# Antibody variants against ribosome-binding factor A

The target was ribosome-binding factor A from the Parcubacteria group, a bacterial protein that helps the small ribosomal subunit mature. The site was largely helical, mixing acidic and basic side chains with a few aromatic rings and a hydrophobic spot on an adjoining loop.

Target sequence: MSHNAERLASFLGREVTEFLLRHAVMPEGAFFSVSRVLLDNALDKAQVFILIFPDKLAHESFTEIKHSEREVRKYIASRLKRHKIPHIKFVLDTTQTKQVRLEKLLENIENN

Starting antibody Fv: VH: QITLKESGPTLVKPTQTLTLTCTVSGFSLTYYNIHWIRQPPGKALEWLGVISGSGYTRYNAAFMSRLTITKDNSKNQVVLTMNNMDPVDTATYYCARLGSGYTGLDYWGQGTLVTVSS VL: DIQMTQSPSSLSASVGDRVTITCKASQDISYSLAWYQQKPGKAPKLLIYDASNRATGVPDRFSGSGYGTDFTFTISSLQPEDIATYFCQQYRRYPLTFGQGTKLEIK

Modelled complex:
């Protein structure tokens, strides 16, 4: 990714985390973290990867998060007025080890 | 055009179950979260719980054991059920919509006063 | 739970006065704060969201500021129709919690 894409990805990661912490109606005991953001070359589309723990609640929790894609974009638009606003697509992140996923989730919960 | 309206009994006896219905118009329940909030006379607003567009619920732990929120998207109705009512539960009960882009509770019903007494 | 503490609990002012109401959160809520107006016998009306953004149709005389734990709501020039109770509300974390309200009266 270019420097512009990296800065936008970092911004989206923080703002999506804030949005979901405030408004996601997830099953009791479920935790999430934004693990990465991938932008296309035109900065029109952003894939936002979501880690969820525990695994048994991941599908239910992701369904609720996925349902909020349009509302997240509207939230981002209110925060990012001078730039083209990417369309947000949530992706369930299953590619990292359980240890790494848990560490990232705990960092995001404690630091946000 | 966007409206919410609470309906149900205005007088409930102690130990009885309260059922309130929030009827909405001008928007789809499949896309919006609906919150229930109450206000005891002369006191602060208290958040009771929420039902999401997809049907998941979250409740205030203080009421969780006796509170249920359900909905019927096709009837444009959200239903609050609260068991074992007590005089301290006397309050005006509101339903409210979370605004697009999650910009606060942008539309509220007019509220319904529920009195709990013998 | 995050407690919201408003100050003052009541206030009396004249038309044209600048009115300031404060709200303190017991924990950091970033900018996740809304202000509501509630007139007697009516439901609350959203005035300010995200600490400083006016909701659609809200007059310019209403403003908000703050970040973290300390927030301020201001009416720059009080009008007769502004007689109401004003509430802050945090939405950083569930349960959503409200300030106890500030009752504004006009002399």
């Amino acid at each position: 990714m270019s420097h512009n894409a990296e800065r936008l990805a970092s911004f989206l990661g923080r703002e999506v985390t804030e949005f979901l912490l405030r408004h996601a109606v997830m099953p009791e005991g479920a935790f999430f973290s934004v693990s990465r953001v991938l932008l296309d070359n035109a900065l029109d589309k952003a894939q936002v990867f979501i880690l969820i723990f525990p695994d048994k609640l991941a599908h239910e929790s992701f369904t609720e998060i996925k349902h909020s894609e349009r509302e997240v974009r509207k939230y981002i638009a209110s925060r990012l007025k001078r730039h083209k606003i990417p369309h947000i697509k949530f992706v369930l992140d299953t590619t990292q080890t359980k240890q790494v996923r848990l560490e990232k989730l705990l960092e995001n919960i404690e630091n946000n | 055009q966007i409206t919410l309206k609470e309906s149900g009994p205005t007088l409930v006896k102690p130990t009885q179950t309260l059922t309130l219905t929030c009827t909405v118009s001008g928007f789809s329940l499949t896309y919006y979260n609906i919150h229930w909030i109450r206000q005891p006379p002369g006191k602060a607003l208290e958040w009771l719980g929420v039902i999401s567009g997809s049907g998941y619920t979250r409740y205030n732990a203080a009421f969780m054991s006796r509170l249920t929120i359900t909905k019927d998207n096709s009837k444009n109705q959200v239903v609050l059920t609260m068991n074992n009512m007590d005089p301290v539960d006397t309050a005006t009960y509101y339903c409210a919509r979370l605004g697009s882009g999650y910009t606060g509770l942008d539309y509220w019903g007019q509220g319904t006063l529920v009195t709990v007494s013998s | 739970d995050i407690q919201m503490t408003q100050s003052p609990s009541s206030l009396s002012a004249s038309v044209g006065d600048r009115v300031t109401i404060t709200c303190k959160a017991s924990q950091d809520i970033s900018y996740s704060l809304a202000w509501y107006q509630q007139k007697p016998g009516k439901a609350p009306k959203l005035l300010i969201y995200d600490a400083s953004n006016r909701a659609t149709g809200v007059p310019d005389r209403f403003s908000g500021s703050g970040y973290g734990t300390d927030f301020t709501f201001t009416i720059s020039s009080l009008q007769p129709e502004d007689i109401a109770t004003y509430f802050c509300q945090q939405y950083r974390r569930y349960p959503l919690t409200f300030g106890q309200g500030t009752k504004l009266e006009i002399k």

All structures here were computed models, and all outcomes were predictions drawn from them rather than measurements. Numbering is sequential along each chain. Antibody residues are marked VH or VL, and unmarked residues belong to the target.

At the start, VH lay against F19, H23, V25 and the helical face from E60 to K74, while VL met E15, E18, R22, Y75 and R79. Each design was made from the incumbent, the best design up to that point, and compared with it.

## Design 1: VH S100G

The mutation removed a CDR-H3 serine side chain that hydrogen-bonded to target E71 and K74. Predicted affinity fell, and the starting design remained the incumbent. The variant could not be placed reliably on the target. Glycine offers no side-chain contact and makes a loop more flexible, and either effect may have contributed.

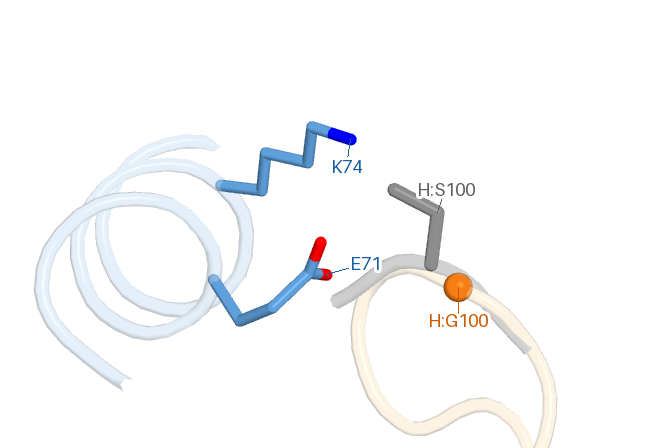
VH S100G beside target E71 and K74, with the old side chain gray, the new residue orange and the target residues blue. These views use one predicted model apiece and draw its polar contacts as dashes; a bond that most other predictions lack is treated as absent in the text.

## Design 2: VL Y91T

Threonine replaced a CDR-L3 tyrosine that rested against target R22. Predicted affinity was lower, and the model gave no dependable arrangement of the complex. An aromatic ring is a good partner for arginine's flat, charged tip, and the short threonine probably could not supply a comparable surface.

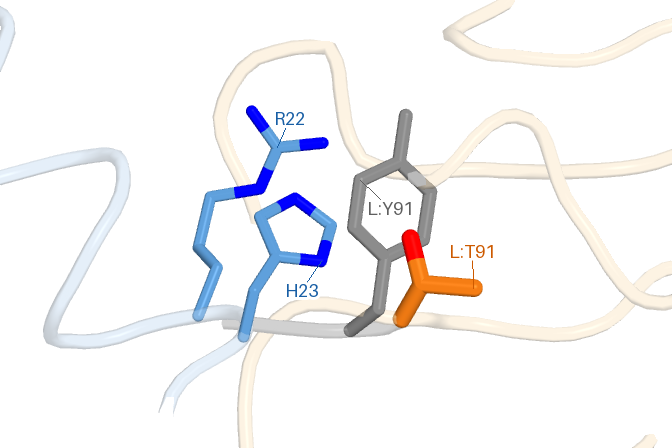
VL Y91T with target R22 and H23.

## Design 3: VL R92F

VL R92, which lay against target E18 and formed a salt bridge with it, became phenylalanine. Predicted affinity fell, with the new contacts left uncertain. Phenylalanine is bulky but uncharged, so the likely cost was leaving the glutamate without its positive partner.

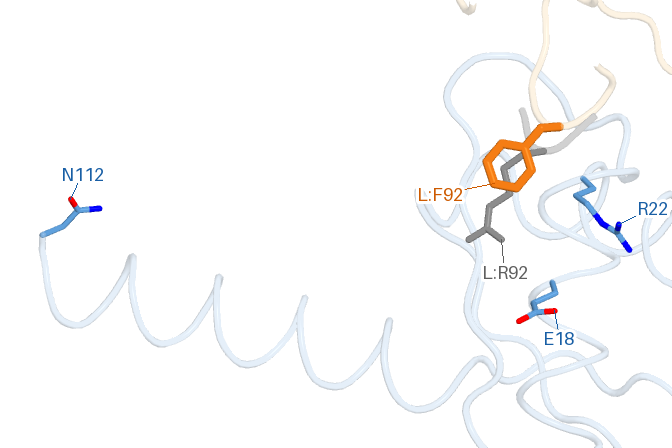
VL R92F with target E18, R22 and N112.

## Design 4: VL Y91L

The VL tyrosine against target R22 was changed to leucine. This gave lower predicted affinity and no well-defined binding geometry. Since neither a small polar residue nor a larger aliphatic one matched tyrosine, its ring or its reach seemed to matter more than hydrophobicity alone.

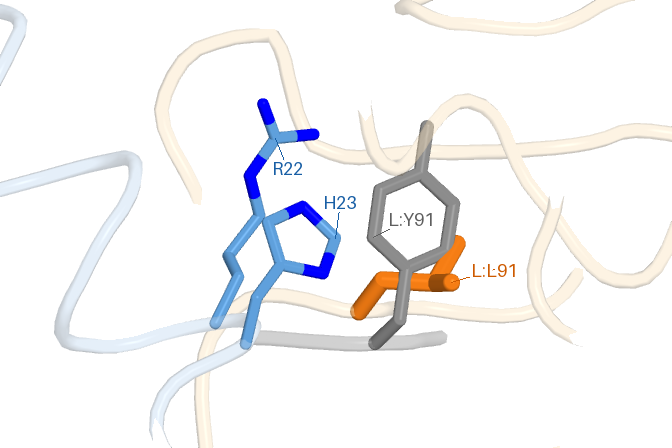
VL Y91L with target R22 and H23.

## Design 5: VH Y102Q

Glutamine replaced a CDR-H3 tyrosine that touched target F19, H23 and E71 and used its backbone to hydrogen-bond to H23. Predicted affinity rose, and this design became the incumbent.

VH Q102 made no lasting contact with the target, but its neighbor VH T103 gained a hydrogen bond to R22 and packing against Y75. The benefit was probably indirect: removing the large ring may have let the loop settle more favorably.

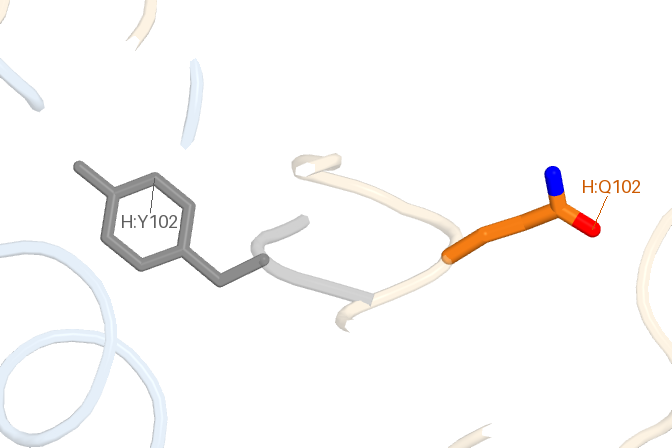
VH Y102Q in superimposed models, with no target residue near enough to be drawn.

## Design 6: VH R58V + VL R92N

In the incumbent, VH R58 leaned on target V25 and VL R92 paired with E18. They became valine and asparagine, respectively. Predicted affinity fell sharply, and no trustworthy pose emerged. Asparagine cannot form the salt bridge, and valine may have been too short to reach V25, but the two effects could not be separated.

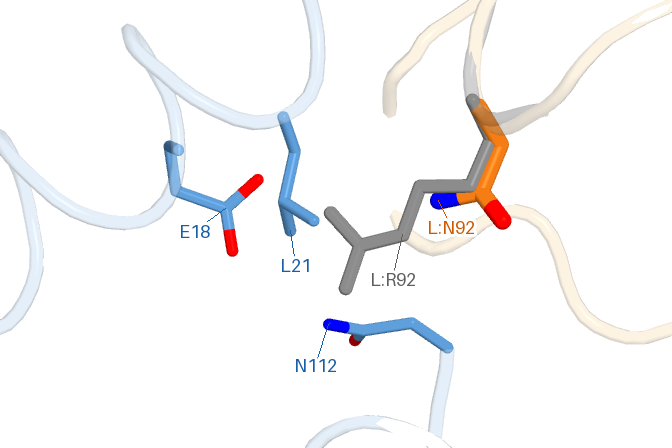
VL R92N, overlaid on the incumbent's pose, with target E18, L21 and N112.

## Design 7: VH R58I + VL Y91R

Isoleucine replaced the VH arginine beside target V25, and arginine replaced the VL tyrosine beside R22. Predicted affinity was far lower, and the placement of the antibody was uncertain. Exchanging a ring for a positive charge next to R22 could have caused repulsion, although the loss of VH R58 may also have mattered.

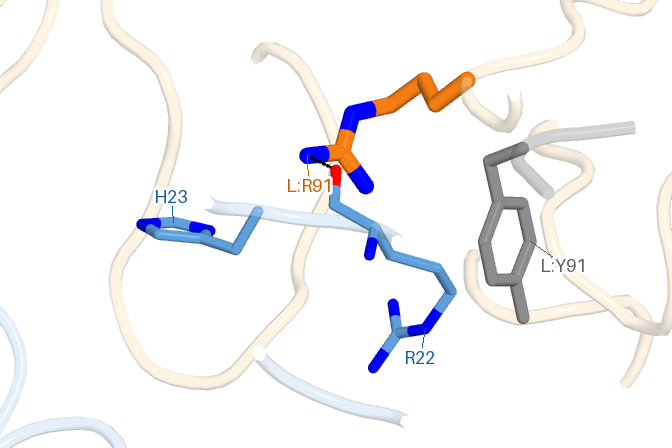
VL Y91R with target R22 and H23.

## Design 8: VH V50F

This mutation enlarged a CDR-H2 valine that made a hydrophobic contact with target V25. A large fall in predicted affinity followed, without a reliable structure to explain it. Several CDR-H2 side chains already gathered around V25, so there may have been no room for a phenyl ring.

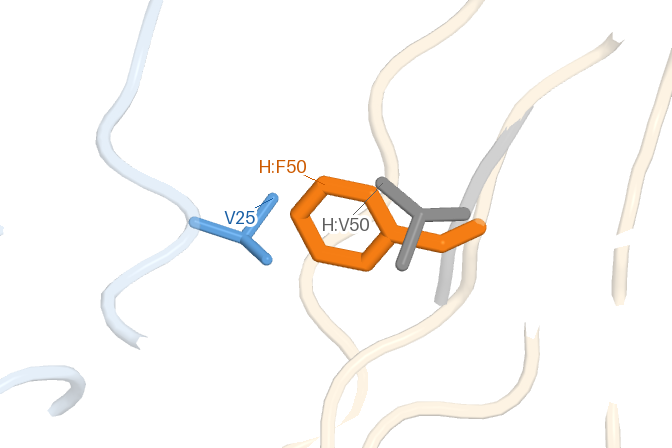
VH V50F, overlaid on the incumbent's pose, with target V25.

## Design 9: VL Y31K + VL R92Q

VL Y31 hydrogen-bonded to target E15 and Y75 and lay against R22 and R79, while VL R92 held the salt bridge to E18. With lysine and glutamine in their places, predicted affinity fell steeply. The new contacts could not be assigned. Lysine would have brought positive charge near two target arginines, and glutamine removed it from beside a glutamate, so either could have been responsible.

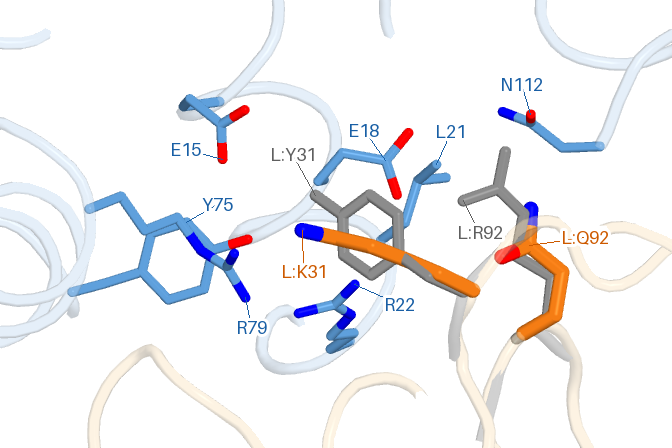
VL Y31K + VL R92Q, overlaid on the incumbent's pose, with target residues including E15, E18, R22, Y75 and R79.

## Design 10: VH S54F

Phenylalanine replaced a CDR-H2 serine that hydrogen-bonded to target E64 and touched H67. Predicted affinity was much lower, and the model did not settle on a credible complex. A wholly nonpolar ring may have been a poor match for this polar stretch of helix.

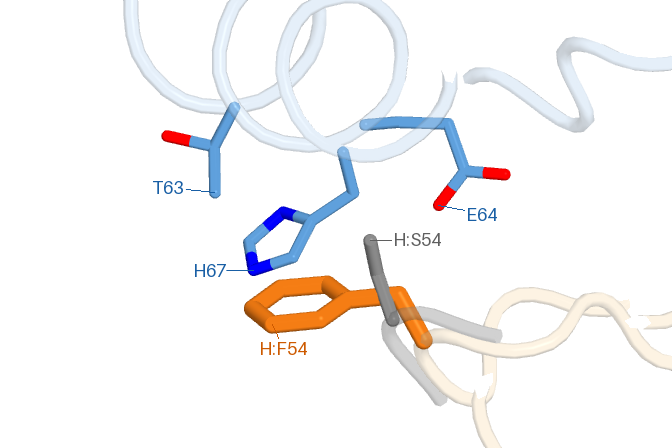
VH S54F with target T63, E64 and H67.

## Design 11: VH S54T + VH L98Q

The same serine, next to E64 and H67, became threonine, while a CDR-H3 leucine resting on target H23 became glutamine. Predicted affinity fell far below the incumbent's, leaving no dependable contacts to inspect. Threonine's extra methyl might have misdirected the hydroxyl, or glutamine might have packed less well on the histidine. The pair did not distinguish these possibilities.

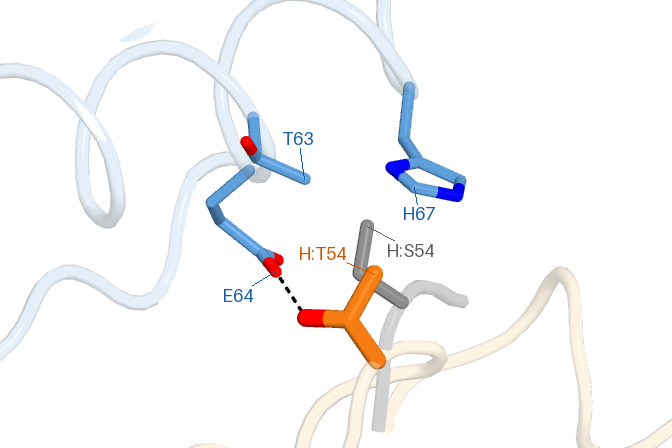
VH S54T with target T63, E64 and H67.

## Design 12: VL R93N

VL R93 touched the target's terminal residue, N112, and hydrogen-bonded to its backbone. With asparagine there, predicted affinity was lower, so design 5 remained the incumbent.

VL N93 had no persistent target contact, probably because it was too short. Elsewhere, VL R92 gained packing against L21, while VH T103 lost its contact with Y75.

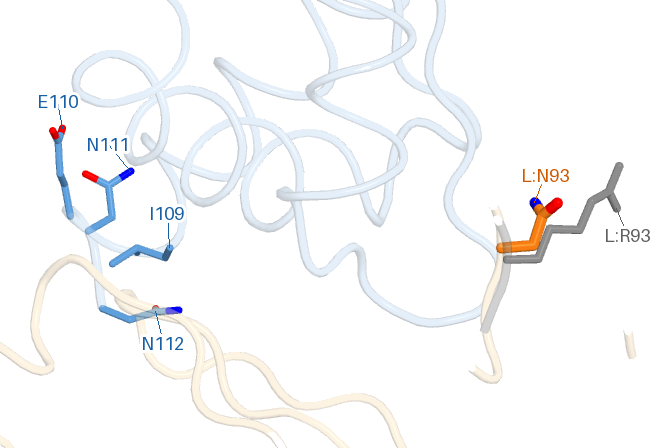
VL R93N with target I109, E110, N111 and N112.

## Design 13: VH N33I

Isoleucine replaced a CDR-H1 asparagine that hydrogen-bonded to the backbone of target H23. Predicted affinity fell greatly, and the binding mode was unresolved. An isoleucine side chain cannot make that bond, and its branched hydrocarbon may also have fitted poorly against the polar backbone.

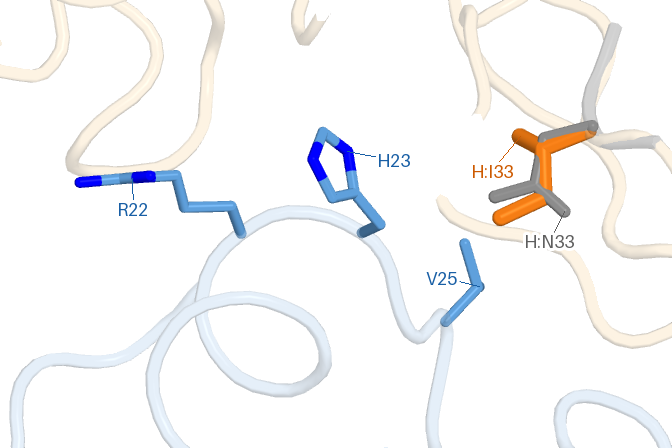
VH N33I with target R22, H23 and V25.

## Design 14: VH S54N + VH S100L

VH S54, bonded to target E64 and touching H67, became asparagine. VH S100, which in the incumbent hydrogen-bonded to E71, became leucine. Predicted affinity was higher, and both mutations were carried forward.

VH L100 packed against F19, H23, E71 and K74, much of the surface once covered by VH Y102. VH N54 kept the H67 contact without the E64 bond. Elsewhere, VH R58 reached E28 and the backbone of M26, and the VH G101 backbone bonded to R79, while VL Y31 lost its bonds to E15 and Y75. The leucine's packing plausibly outweighed the lost hydrogen bonds, though neither mutation was tested alone.

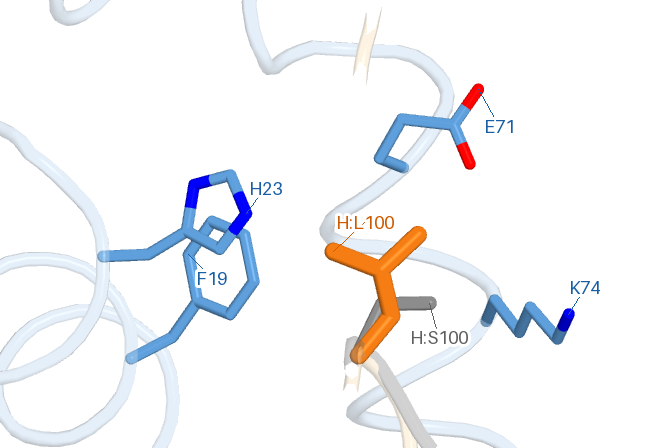
VH S100L with target F19, H23, E71 and K74.

## Design 15: VH L100F + VH Q102G

Phenylalanine replaced the VH leucine lying on F19, H23, E71 and K74, and glycine replaced the VH glutamine that lacked a stable target partner. Predicted affinity rose, making this design the incumbent.

VH F100 lay along R70, E71 and K74, whose hydrocarbon stems can support a ring despite their charged tips. The backbones of VH G102 and VH G101 bonded to R22 and E71, respectively, and VL Y31 regained its bonds to E15 and Y75. VH Y31 lost contact with E71, as did VH Y56 and VH R58 with V25. Glycine may have let the loop approach closely while the ring anchored it, but their separate shares were unknown.

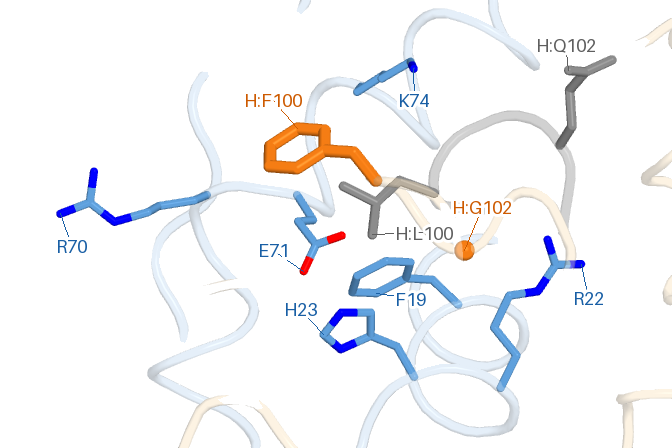
VH L100F + VH Q102G with target F19, R22, H23, R70, E71 and K74.

## Design 16: VL S30E + VL Y31L

VL S30, which only grazed target E18, became glutamate. VL Y31, which hydrogen-bonded to E15, Y75 and R79 and rested on R79, became leucine. Predicted affinity was far lower, and the complex could not be modeled with confidence. The added carboxylate may have repelled E18, and the loss of tyrosine's ring and hydroxyl was another plausible cause.

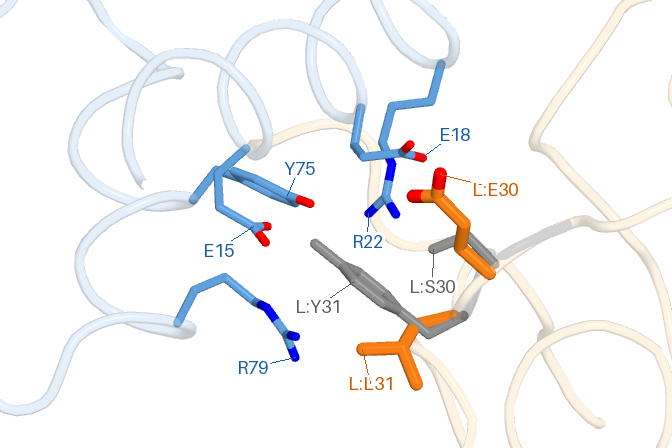
VL S30E + VL Y31L, overlaid on the incumbent's pose, with target E15, E18, R22, Y75 and R79.

## Design 17: VH Y31D + VH N54Y

Aspartate replaced the CDR-H1 tyrosine against target R70, and tyrosine replaced the CDR-H2 asparagine against H67. Predicted affinity fell, and design 15 stayed the incumbent.

VH D31 formed a salt bridge with R70, and VH Y54 touched T63 and H67. These seemingly favorable contacts did not explain the result, although an exposed salt bridge often does little more than repay the cost of displacing water.

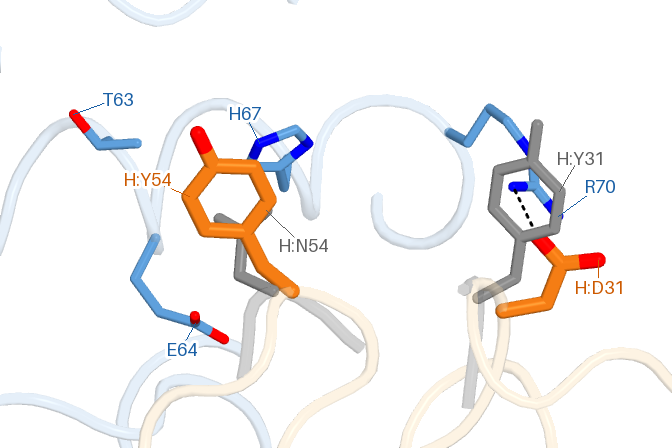
VH Y31D + VH N54Y with target T63, E64, H67 and R70.

## Design 18: VH L98R

The CDR-H3 leucine resting on target H23 became arginine. Predicted affinity rose, and the mutation was kept.

VH R98 retained the H23 packing and added a hydrogen bond to the backbone of R22, despite lying near that residue's positive charge. VH N54 gained a bond to E64, the VH G101 backbone bonded to R22, and VL R93 formed a salt bridge with E18. The bonds from VH N33 to H23 and from VL Y31 to E15 were lost. Arginine probably suited the position because its long stem could pack while its tip reached the backbone. VL D50, paired with R22, may have softened the repulsion.

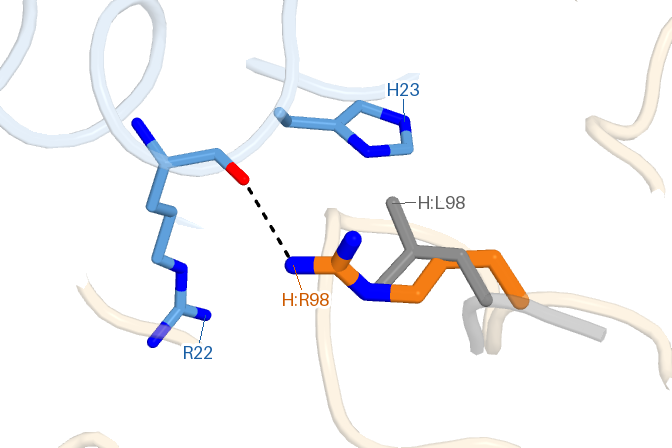
VH L98R with target R22 and H23.

## The best design

Design 18 ranked highest, with predicted affinity far above that of the start and a confidently modeled interface. It carried VH S54N + VH L98R + VH S100F + VH Y102G, with VL unchanged.

Final antibody Fv: VH: QITLKESGPTLVKPTQTLTLTCTVSGFSLTYYNIHWIRQPPGKALEWLGVISGNGYTRYNAAFMSRLTITKDNSKNQVVLTMNNMDPVDTATYYCARRGFGGTGLDYWGQGTLVTVSS VL: DIQMTQSPSSLSASVGDRVTITCKASQDISYSLAWYQQKPGKAPKLLIYDASNRATGVPDRFSGSGYGTDFTFTISSLQPEDIATYFCQQYRRYPLTFGQGTKLEIK

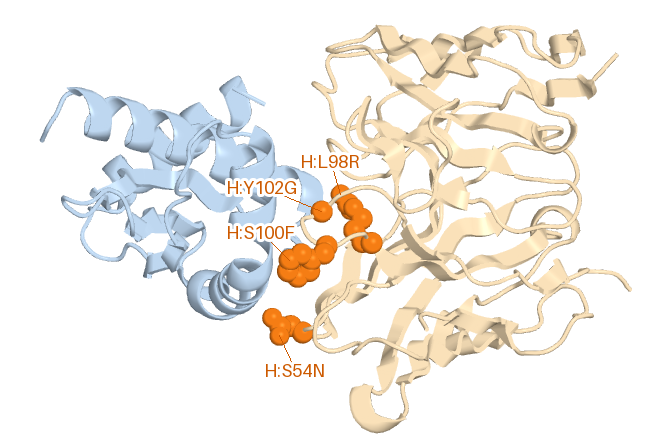
The whole final complex, with the target pale blue, the antibody pale orange and the side chains that differ from the start as orange spheres.

## What the predictions favored

Target R22 and H23 were central to the modeled interface. Around R22, the predictions favored an aromatic ring at VL 91, alongside the salt bridge from VL D50 and the hydrogen bond from VL S32, neither of which was varied. In CDR-H3 they favored arginine at VH 98, a large hydrophobic residue at VH 100 against E71 and K74, and glycines at VH 101 and 102 that bonded through the backbone. The evidence for VH F100 and VH G102 came from a paired change.

On one flank, the preferred residues were tyrosine at VL 31, facing Y75 and R79, and arginines at VL 92 and 93, facing E18. On the other, they were a compact hydrophobic residue at VH 50 against V25 and a small polar one, serine or asparagine, at VH 54 near E64 and H67.

The predictions argued against phenylalanine at VH 50 or 54, glycine at VH 100, isoleucine at VH 33, and removing the ring at VL 91 or the charge at VL 92 or 93. Replacing VH R58 or either chain's Y31 also fared poorly, though only paired mutations tested them. Contacts alone were an imperfect guide: predicted affinity rose when a well-packed tyrosine was removed, and fell in a design that gained a salt bridge.